Nanobody design against 7,8-dihydroneopterin aldolase

The target is 7,8-dihydroneopterin aldolase from Bacteroidia.

Target sequence: MTTQIRLDKMKFYAYHGVMEQERNVGNHFTVDLTITAPLEAATRTDALEDTINYAEVFAVVKREMDIPSRLLEHVGGRILASLKASFPQITALEVKVSKMSPPFGGDVESAAVILRETYKA

Starting nanobody, numbered sequentially rather than by an antibody scheme: QVQLVESGGGSVQAGGSLRLSCAASGSILSFQRIGWYRQAPGKQRELVAAIIALVSTKYADFVKGRFTISRDNAKNTVYLQMNSLKPEDTAVYYCKAAMVNEENAAEFDEYWGQGTQVTVSS

Predicted starting complex, target first:
Amino acid sequence: MTTQIRLDKMKFYAYHGVMEQERNVGNHFTVDLTITAPLEAATRTDALEDTINYAEVFAVVKREMDIPSRLLEHVGGRILASLKASFPQITALEVKVSKMSPPFGGDVESAAVILRETYKA
Amino acid sequence: QVQLVESGGGSVQAGGSLRLSCAASGSILSFQRIGWYRQAPGKQRELVAAIIALVSTKYADFVKGRFTISRDNAKNTVYLQMNSLKPEDTAVYYCKAAMVNEENAAEFDEYWGQGTQVTVSS
């Protein structure tokens, strides 16, 4: 059995960006997260202790999003490292960090980076 | 580099109490995870209790409400209050912390204390 948890479209107002205007004014961001972990016990026990708590995950992501980075790759890296440090049972992570309506002159809905990591069990 | 120093171990009779302390050389607000592990002779280290993301606590099943983890942010110290101690709780207790690496945000570091002995007599 492969077990995954997703938190889709976590919404933040944050200050990531290369341009000074971006760091001063801020923007809307979304984070999509897939967590792979050995959660088979929760499918049998219905016990919260046997899964990864969604509220704790959100708090970790929010803490990192509240710290400005110039690059989306940098904040994405911190999110991955913080989640693995907080939940050592995680075996794989995928994070997508999206900046809405990015201010570089192109007509795009968002610019995003996707980072994937696997960890030895 | 973060250093963790445990104290408060010792010998007690079954049913007794002990309070362990883990003093950190830096701010405990920087830790993504900090907690207590124990290792009995011939066994692997196992989780006892942890504070996760500064928002919640996790306890091993064998704790069964007997132990409480807490923190004092001003003193950069984490505590383990151990009540209703059993001979099975005899072990070396270690403090462990994890935090994002300051020079490479895509990595994290783990730090262990040197351990403190807890012995529970029948």
């Amino acid at each position: 059995m492969t077990t995954q948890i997703r938190l889709d479209k976590m919404k933040f107002y944050a200050y990531h960006g290369v341009m000074e205007q971006e760091r001063n004014v801020g923007n809307h961001f979304t984070v999509d997260l897939t967590i792979t972990a050995p959660l088979e016990a929760a499918t049998r026990t219905d016990a919260l202790e046997d899964t990864i708590n969604y509220a704790e995950v959100f708090a970790v992501v929010k803490r990192e999003m509240d710290i400005p980075s110039r690059l989306l790759e940098h904040v994405g890296g911190r999110i991955l490292a913080s989640l693995k440090a907080s939940f050592p049972q995680i075996t794989a992570l995928e994070v997508k960090v999206s900046k809405m309506s990015p201010p570089f002159g192109g007509d795009v809905e968002s610019a995003a980076v996707i980072l994937r990591e696997t960890y030895k069990a | 580099q973060v250093q963790l120093v445990e104290s408060g171990g010792g010998s007690v009779q079954a049913g007794g109490s002990l309070r362990l302390s883990c003093a950190a050389s830096g701010s405990i607000l920087s830790f993504q995870r900090i907690g207590w592990y124990r290792q009995a002779p011939g066994k692997q280290r196992e989780l006892v209790a942890a504070i996760i993301a500064l928002v919640s606590t996790k306890y091993a099943d064998f704790v069964k409400g007997r132990f409480t983890i807490s923190r004092d942010n001003a003193k950069n110290t984490v505590y383990l209050q151990m009540n209703s101690l059993k001979p099975e709780d005899t072990a070396v207790y270690y403090c462990k912390a994890a935090m994002v690496n300051e020079e490479n945000a895509a990595e994290f570091d783990e730090y262990w204390g040197q351990g403190t002995q807890v012995t529970v007599s029948s």

All structures here are computer models, and every effect on binding is a prediction that no experiment has checked.

1. The first variant carries Glu107Ala in the binder's CDR3, where the glutamate only grazes Ala81 of the target. The mutation is predicted to be neutral against the reference, meaning the best design so far, here the starting nanobody. Alanine makes the same marginal contact, so the carboxylate appears to contribute little. The reference is unchanged.

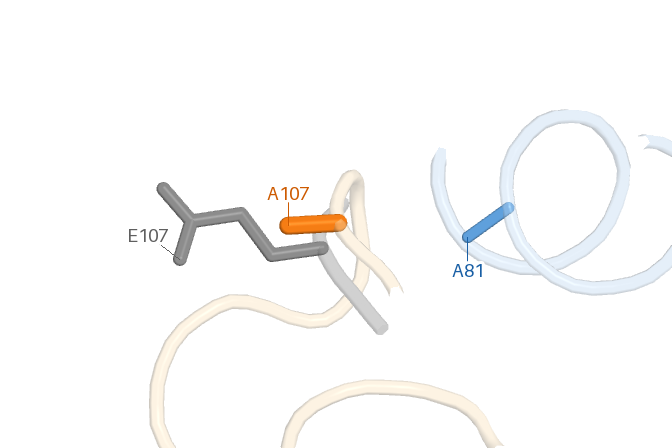
Glu107Ala beside target Ala81, with the old side chain in gray, the new one in orange and the target in blue. The close-ups each come from a single predicted structure, whose polar contacts are dashed; a bond that most other predictions lack is treated as absent in the text.

2. Glu102Thr replaces another CDR3 glutamate, one with no stable contact to the target. The variant is level with the reference by the score and is not kept. Threonine finds no steady partner either, which probably explains why size and charge matter so little here.

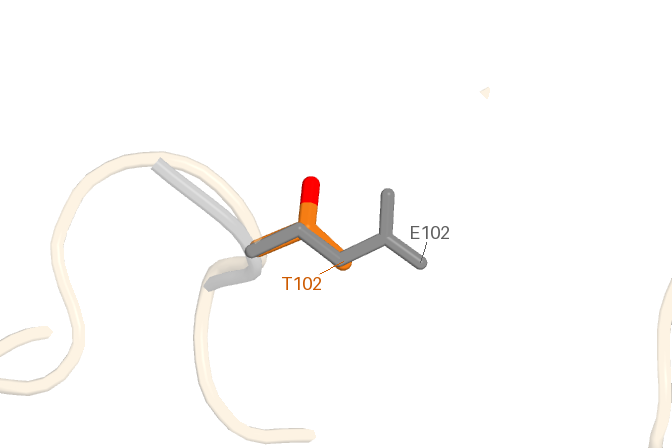
Glu102Thr, with no target residue near enough to draw.

3. Leu29Ser+Glu107Ala combines the earlier alanine with a change in CDR1, where the backbone of Leu29 hydrogen-bonds to target Arg63. The pair is predicted to be tolerated, without a gain, so the reference stays. Ser29 keeps the bond and Ala107 still skims target Ala81. A main-chain interaction can survive even a drastic change of side chain.

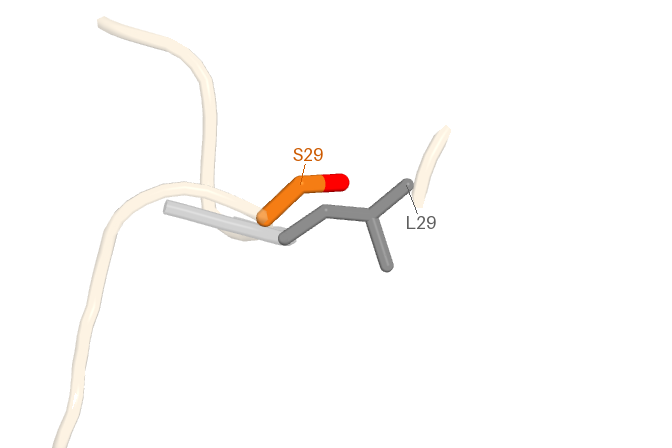
Leu29Ser, shown without target residues because none lies close enough.

4. Glu107Asp shortens the acidic side chain that brushes target Ala81. In silico, the variant performs about as well as the reference, which is retained. Aspartate is just as peripheral, again suggesting that the interface asks little of this position.

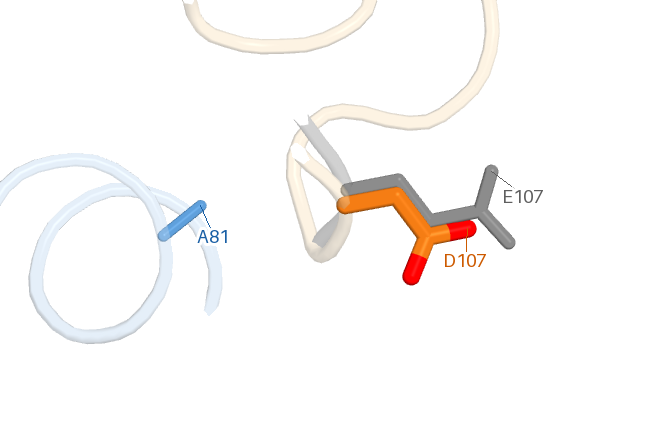
Glu107Asp next to Ala81 of the target.

5. Gln32Asn+Glu107Ser alters CDR1 and CDR3. Gln32 lies against the target helix bearing Ser82, Ala85 and Ser86, and its backbone hydrogen-bonds to Ser86; Glu107 has only its light touch on Ala81. This variant is superior by the score and becomes the reference. Asn32 preserves the glutamine's contacts and adds a hydrogen bond to target Ser82, while Ser107 remains marginal. The shorter amide may be better placed to meet the serine, although the paired change does not establish which mutation is responsible.

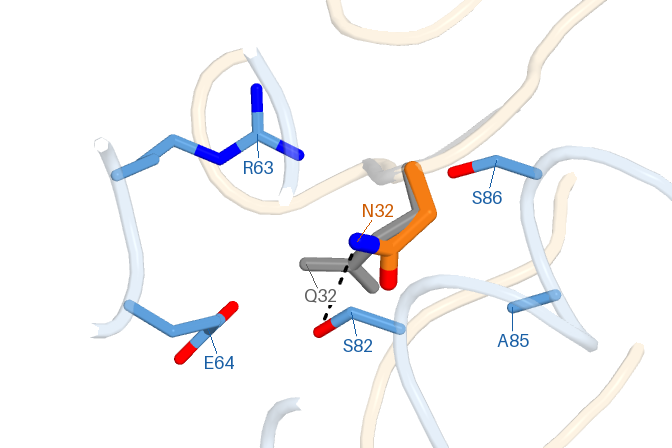
Gln32Asn among target residues Arg63, Glu64, Ser82, Ala85 and Ser86.

6. Asn32Thr+Ser107Val puts β-branched side chains at both positions. In the reference, Asn32 hydrogen-bonds to target Ser82 and Ser86 and rests on Ala85, and Ser107 hardly reaches Ala81. The pair is predicted to be severely damaging and is rejected. No reliable binding arrangement emerges, so there are no new contacts to read. Branching near the backbone could disturb either loop, but that is conjecture.

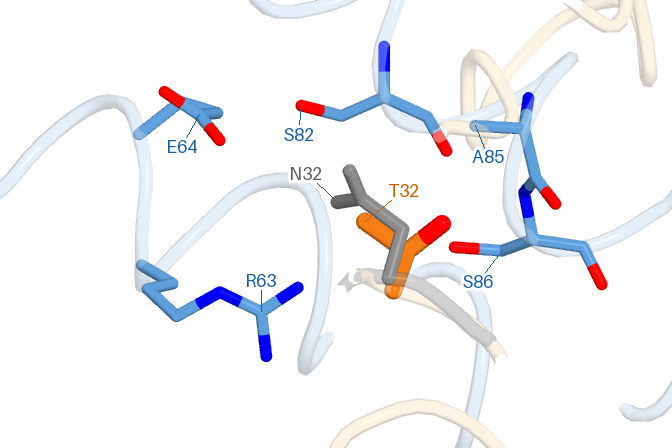
Asn32Thr overlaid on the reference pose, near target Arg63, Glu64, Ser82, Ala85 and Ser86.

7. Leu54Phe enlarges a CDR2 residue that makes only faint contact with target Arg63. The mutation is predicted to improve binding and is carried forward. Phe54 packs against target Val60 and Arg63, and the binder's neighboring Ala53 now rests on Glu56. The ring likely covers surface that leucine leaves open: valine and the long aliphatic stem of arginine both suit a flat, nonpolar partner.

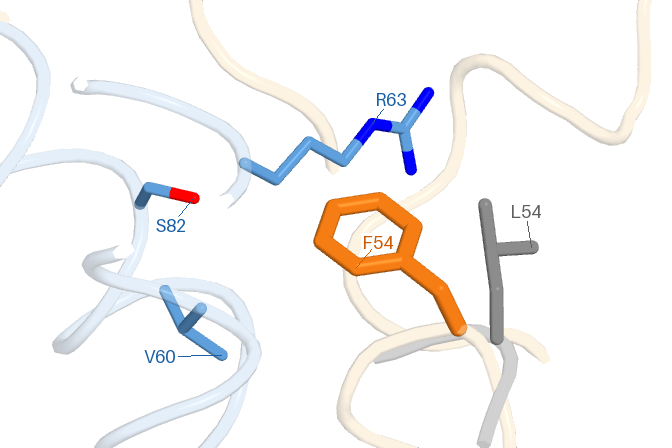
Leu54Phe with target Val60, Arg63 and Ser82.

8. Phe54Leu+Ser56His removes that ring from target Val60 and Arg63 and replaces a CDR2 serine that sits against target Glu56 and hydrogen-bonds to it. The variant underperforms in silico, and the reference stands. Leu54 reaches only Arg63, and His56 touches target Ala55 and Glu56 without the hydrogen bond. Elsewhere, binder Ala53 moves from Glu56 to Ala59 and Val60, the backbone of binder Phe31 bonds to Arg63, and Asn32 stops packing on Ser86. Giving up the ring probably costs something, given variant 7; the histidine's share is unknown.

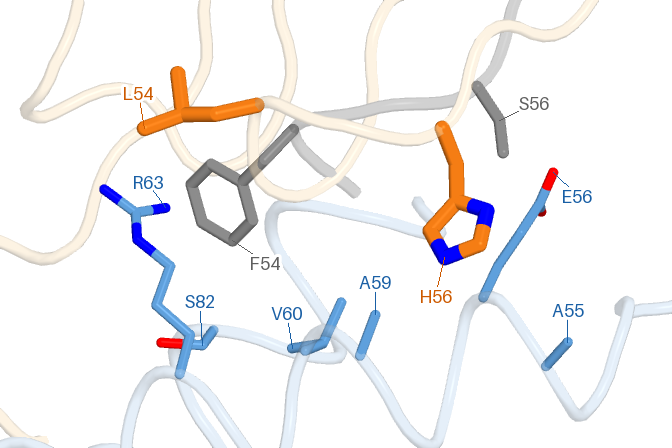
Phe54Leu+Ser56His, facing target Ala55, Glu56, Ala59, Val60 and Arg63.

9. Leu29Phe+Phe108Leu exchanges aliphatic and aromatic side chains. Leu29 offers its backbone to target Arg63, and Phe108, in CDR3, lies on target Lys84 and Ala85. The combination is predicted to be deleterious and is dropped. Both new residues keep their predecessors' partners, yet the backbone of binder Asn32 loses its hydrogen bond to target Ser86. That indirect loss may contribute, as may the smaller surface of Leu108, but neither mutation can be singled out.

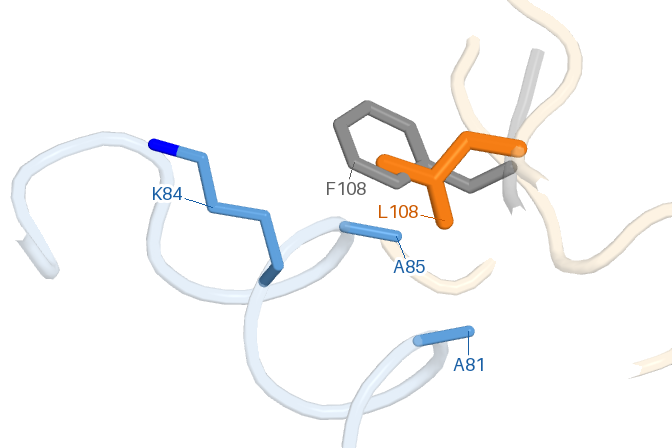
Phe108Leu against target Ala81, Lys84 and Ala85.

10. In Arg33Met+Phe108Trp, the CDR1 arginine being replaced hydrogen-bonds to the backbone of target Ser86 and packs against Ser86 and Pro88, while Phe108 covers Lys84 and Ala85. By the score, the variant is inferior, so it is set aside. Trp108 reaches further, adding target Tyr119, but Met33 only grazes Ala85 and Ser86. Binder Leu29 loses its bond to Arg63, and Asn32 no longer packs on Ser82 and bonds to Ser86 through its side chain instead of its backbone. A loosened CDR1 plausibly outweighs the extra aromatic contact, whichever mutation causes it.

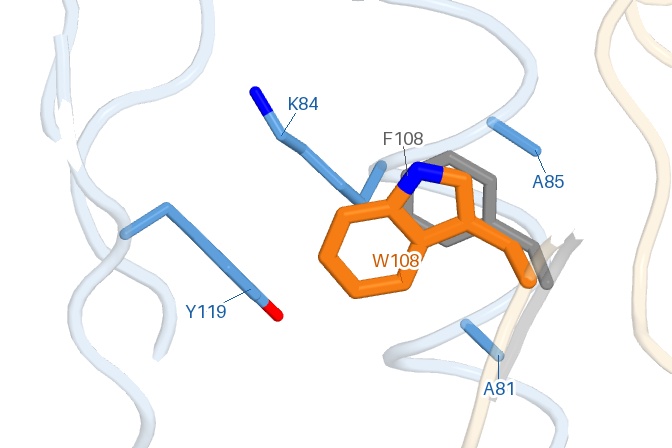
Phe108Trp with Ala81, Lys84, Ala85 and Tyr119 of the target.

11. Ser56Tyr+Phe108Asp changes the serine bonded to target Glu56 and the ring resting on target Lys84 and Ala85. It is predicted to impair binding drastically and is discarded. The model cannot place this nanobody on the target with confidence. Tyrosine may be too large for the serine's site, and aspartate would trade a nonpolar surface for a charge that is costly to bury. Either or both could be at fault.

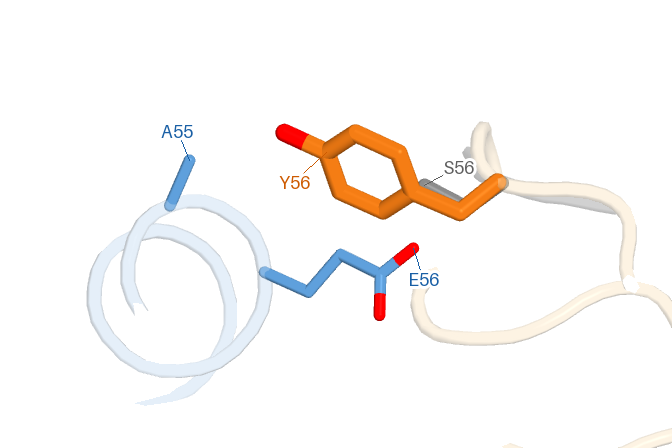
Ser56Tyr superimposed on the reference pose, beside target Ala55 and Glu56.

12. Asn32Lys+Ala53Ile replaces the asparagine that contacts target Ser82, Ala85 and Ser86, together with the CDR2 alanine lying on target Glu56. The variant outperforms the reference in silico and takes its place. The pose shifts, and Lys32 forms a salt bridge with target Glu64 while still packing on Ser82 and Ala85, though the asparagine's hydrogen bonds are gone. Ile53 only brushes Arg63. Binder Val55 settles on Glu56 and Ala59, and Ala106 on Gly77, whereas Leu29 loses its bond to Arg63, Ile52 leaves Glu56 and Phe108 leaves Ala85. Lysine's reach to an opposite charge is an attractive explanation, but isoleucine could equally help reseat the loops.

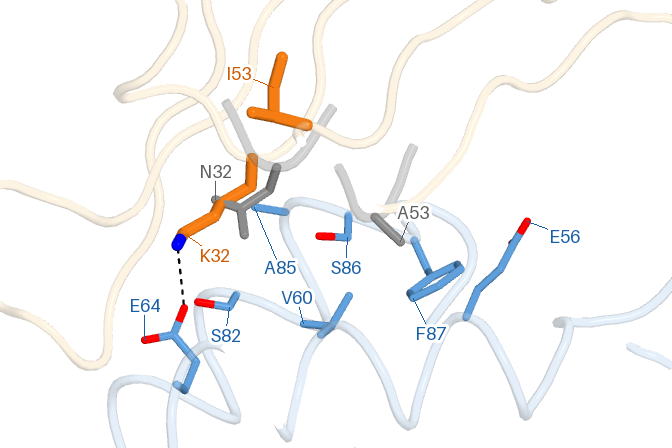
Asn32Lys+Ala53Ile, with target residues including Glu56, Val60, Glu64, Ser82 and Ala85.

13. Ala106Leu adds bulk to the CDR3 residue that now sits on target Gly77. The mutation is predicted to be damaging and is not adopted. Leu106 still touches the glycine, but binder Ala105 loses contact with target His74. A glycine lets a partner come very close to a helix, and the larger side chain probably holds this stretch of loop away.

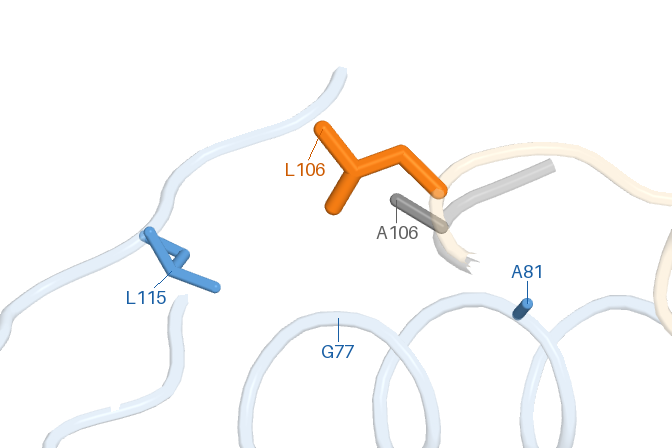
Ala106Leu near target Gly77, Ala81 and Leu115.

14. Ile53Phe+Val55Leu enlarges two CDR2 residues. Ile53 just reaches target Arg63, while Val55 fits against Glu56, Ala59 and Val60. The pair is predicted to impair binding, leaving the reference in place. Phe53 has no lasting contact, Leu55 merely skims the valine's former partners and Phe87, and binder Ser56 no longer packs on target Glu56. The added volume seems to lift the loop off the helix, so more hydrophobic bulk need not mean more packing.

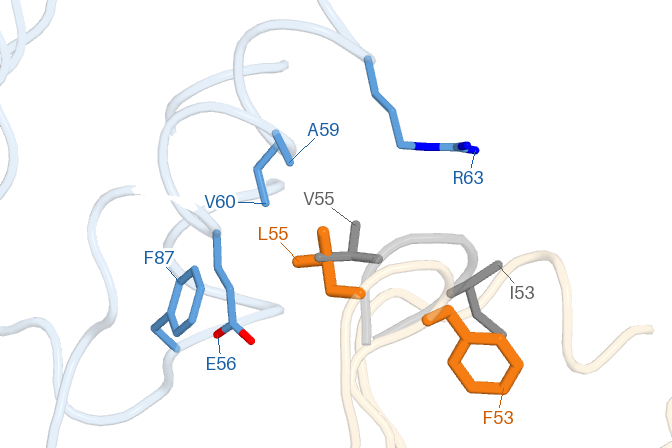
Ile53Phe+Val55Leu opposite target Glu56, Ala59, Val60, Arg63 and Phe87.

15. Arg33Asn+Ile53Ala shortens the arginine that engages target Ser86 and Pro88 and restores alanine at the position grazing Arg63. The variant is far inferior by the score and is rejected. It yields no dependable model of the complex. Asparagine may be too short to reach the backbone of Ser86, and the shifted pose may depend on Ile53, but these possibilities cannot be separated.

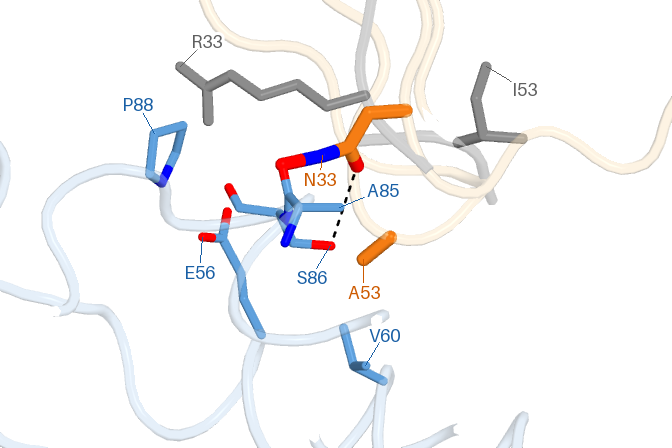
Arg33Asn+Ile53Ala with target Glu56, Val60, Ala85, Ser86 and Pro88.

16. Ser107Glu returns the original residue to a position where serine scarcely meets target Ala81. The reversal is predicted to be neutral, and the reference keeps Ser107. Glutamate makes the same slight contact. This suggests that Asn32 supplied the gain in variant 5, although the surrounding design has changed since then.

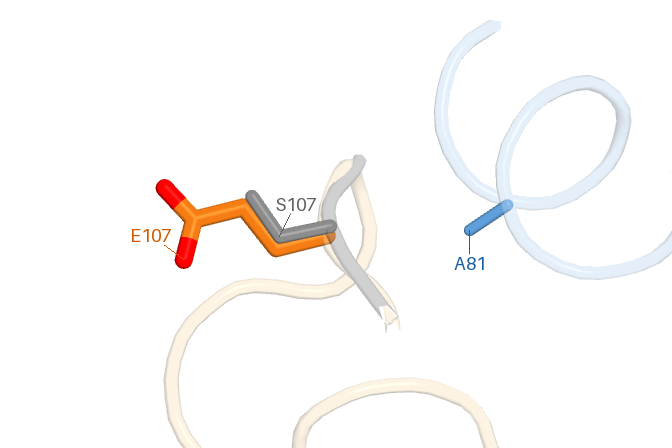
Ser107Glu alongside target Ala81.

17. Arg33Tyr changes only the arginine that bonds to the backbone of target Ser86 and lies against Ser86 and Pro88. The variant underperforms in silico and is not kept. Tyr33 retains the packing but lacks the hydrogen bond. Because the mutation stands alone, it supports the inference that this polar interaction matters: arginine's flexible, charged tip is well suited to a backbone carbonyl where a helix gives way to a loop.

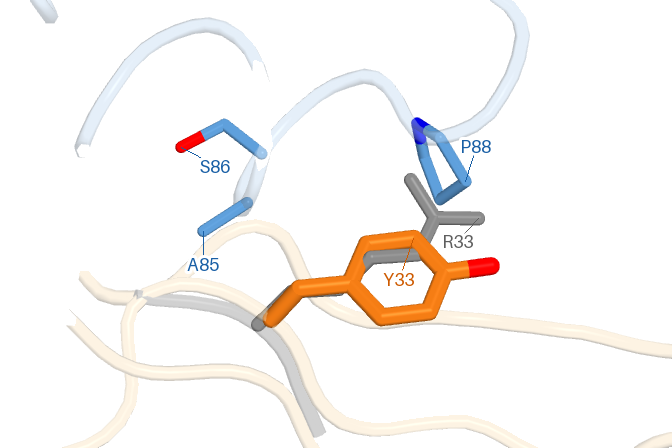
Arg33Tyr by target Ala85, Ser86 and Pro88.

18. Arg33Leu+Phe54Trp replaces the same arginine, with its hold on target Ser86 and Pro88, and the phenylalanine that in this pose packs on Arg63. The pair is predicted to be deleterious, and the reference is retained. Leu33 touches Ser86 and Pro88, but its side chain cannot hydrogen-bond, and Trp54 finds no partner beyond Arg63. The missing bond fits the result with Tyr33, while tryptophan's own effect remains unresolved.

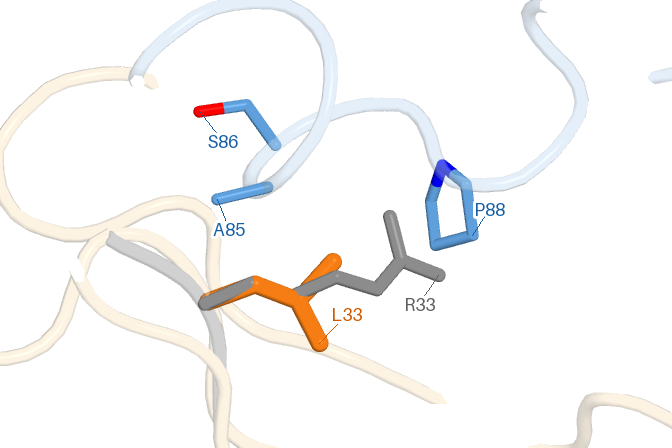
Arg33Leu facing Ala85, Ser86 and Pro88 on the target.

The best design overall is variant 12, which differs from the start by Gln32Lys+Ala53Ile+Leu54Phe+Glu107Ser. It is far superior to the starting nanobody by the score, and its interface is modeled with confidence.

Final sequence: QVQLVESGGGSVQAGGSLRLSCAASGSILSFKRIGWYRQAPGKQRELVAAIIIFVSTKYADFVKGRFTISRDNAKNTVYLQMNSLKPEDTAVYYCKAAMVNEENAASFDEYWGQGTQVTVSS

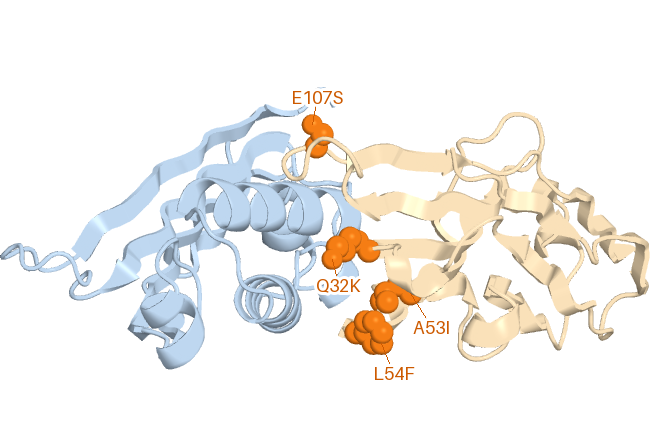
The whole final complex, with the target in pale blue, the binder in pale orange and the side chains that differ from the start as orange spheres.

The predictions favor a binder that lies closely over the target's helices, with long, basic side chains in CDR1. Lys32 pairs with target Glu64 while covering Ser82 and Ala85. Arg33 bonds to the backbone of Ser86 and rests on Pro88, and every variant lacking it is predicted to bind less well.

In CDR2, the models favor an aromatic Phe54 on target Arg63, a compact Val55 on Glu56, Ala59 and Val60, and a small, hydrogen-bonding Ser56 at target Glu56. Binder Lys58 also forms a salt bridge with that glutamate, and Ile52 packs on Ser86 and Phe87. Ile53 makes little contact, but is best kept with Lys32, since their predicted benefit arrives together.

In CDR3, small nonpolar residues sit close to the target: Ala98 on Ala85, Val100 on Ala81 and Ser82, Ala105 on His74 and Ala106 on Gly77. Of these, only Ala106 is varied. Phe108 covers target Lys84 and Tyr119 and appears worth keeping, though its replacements all come with a second mutation. Binder position 102 accepts threonine, and 107 accepts alanine, serine or an acidic residue.

The predictions argue against removing Arg33 or enlarging Ala106 and, less certainly, against extra bulk at binder positions 53, 55 and 56 or an acidic residue at 108. The binder's framework Asp61 also lies near target Glu49, a possible repulsion that no variant tests.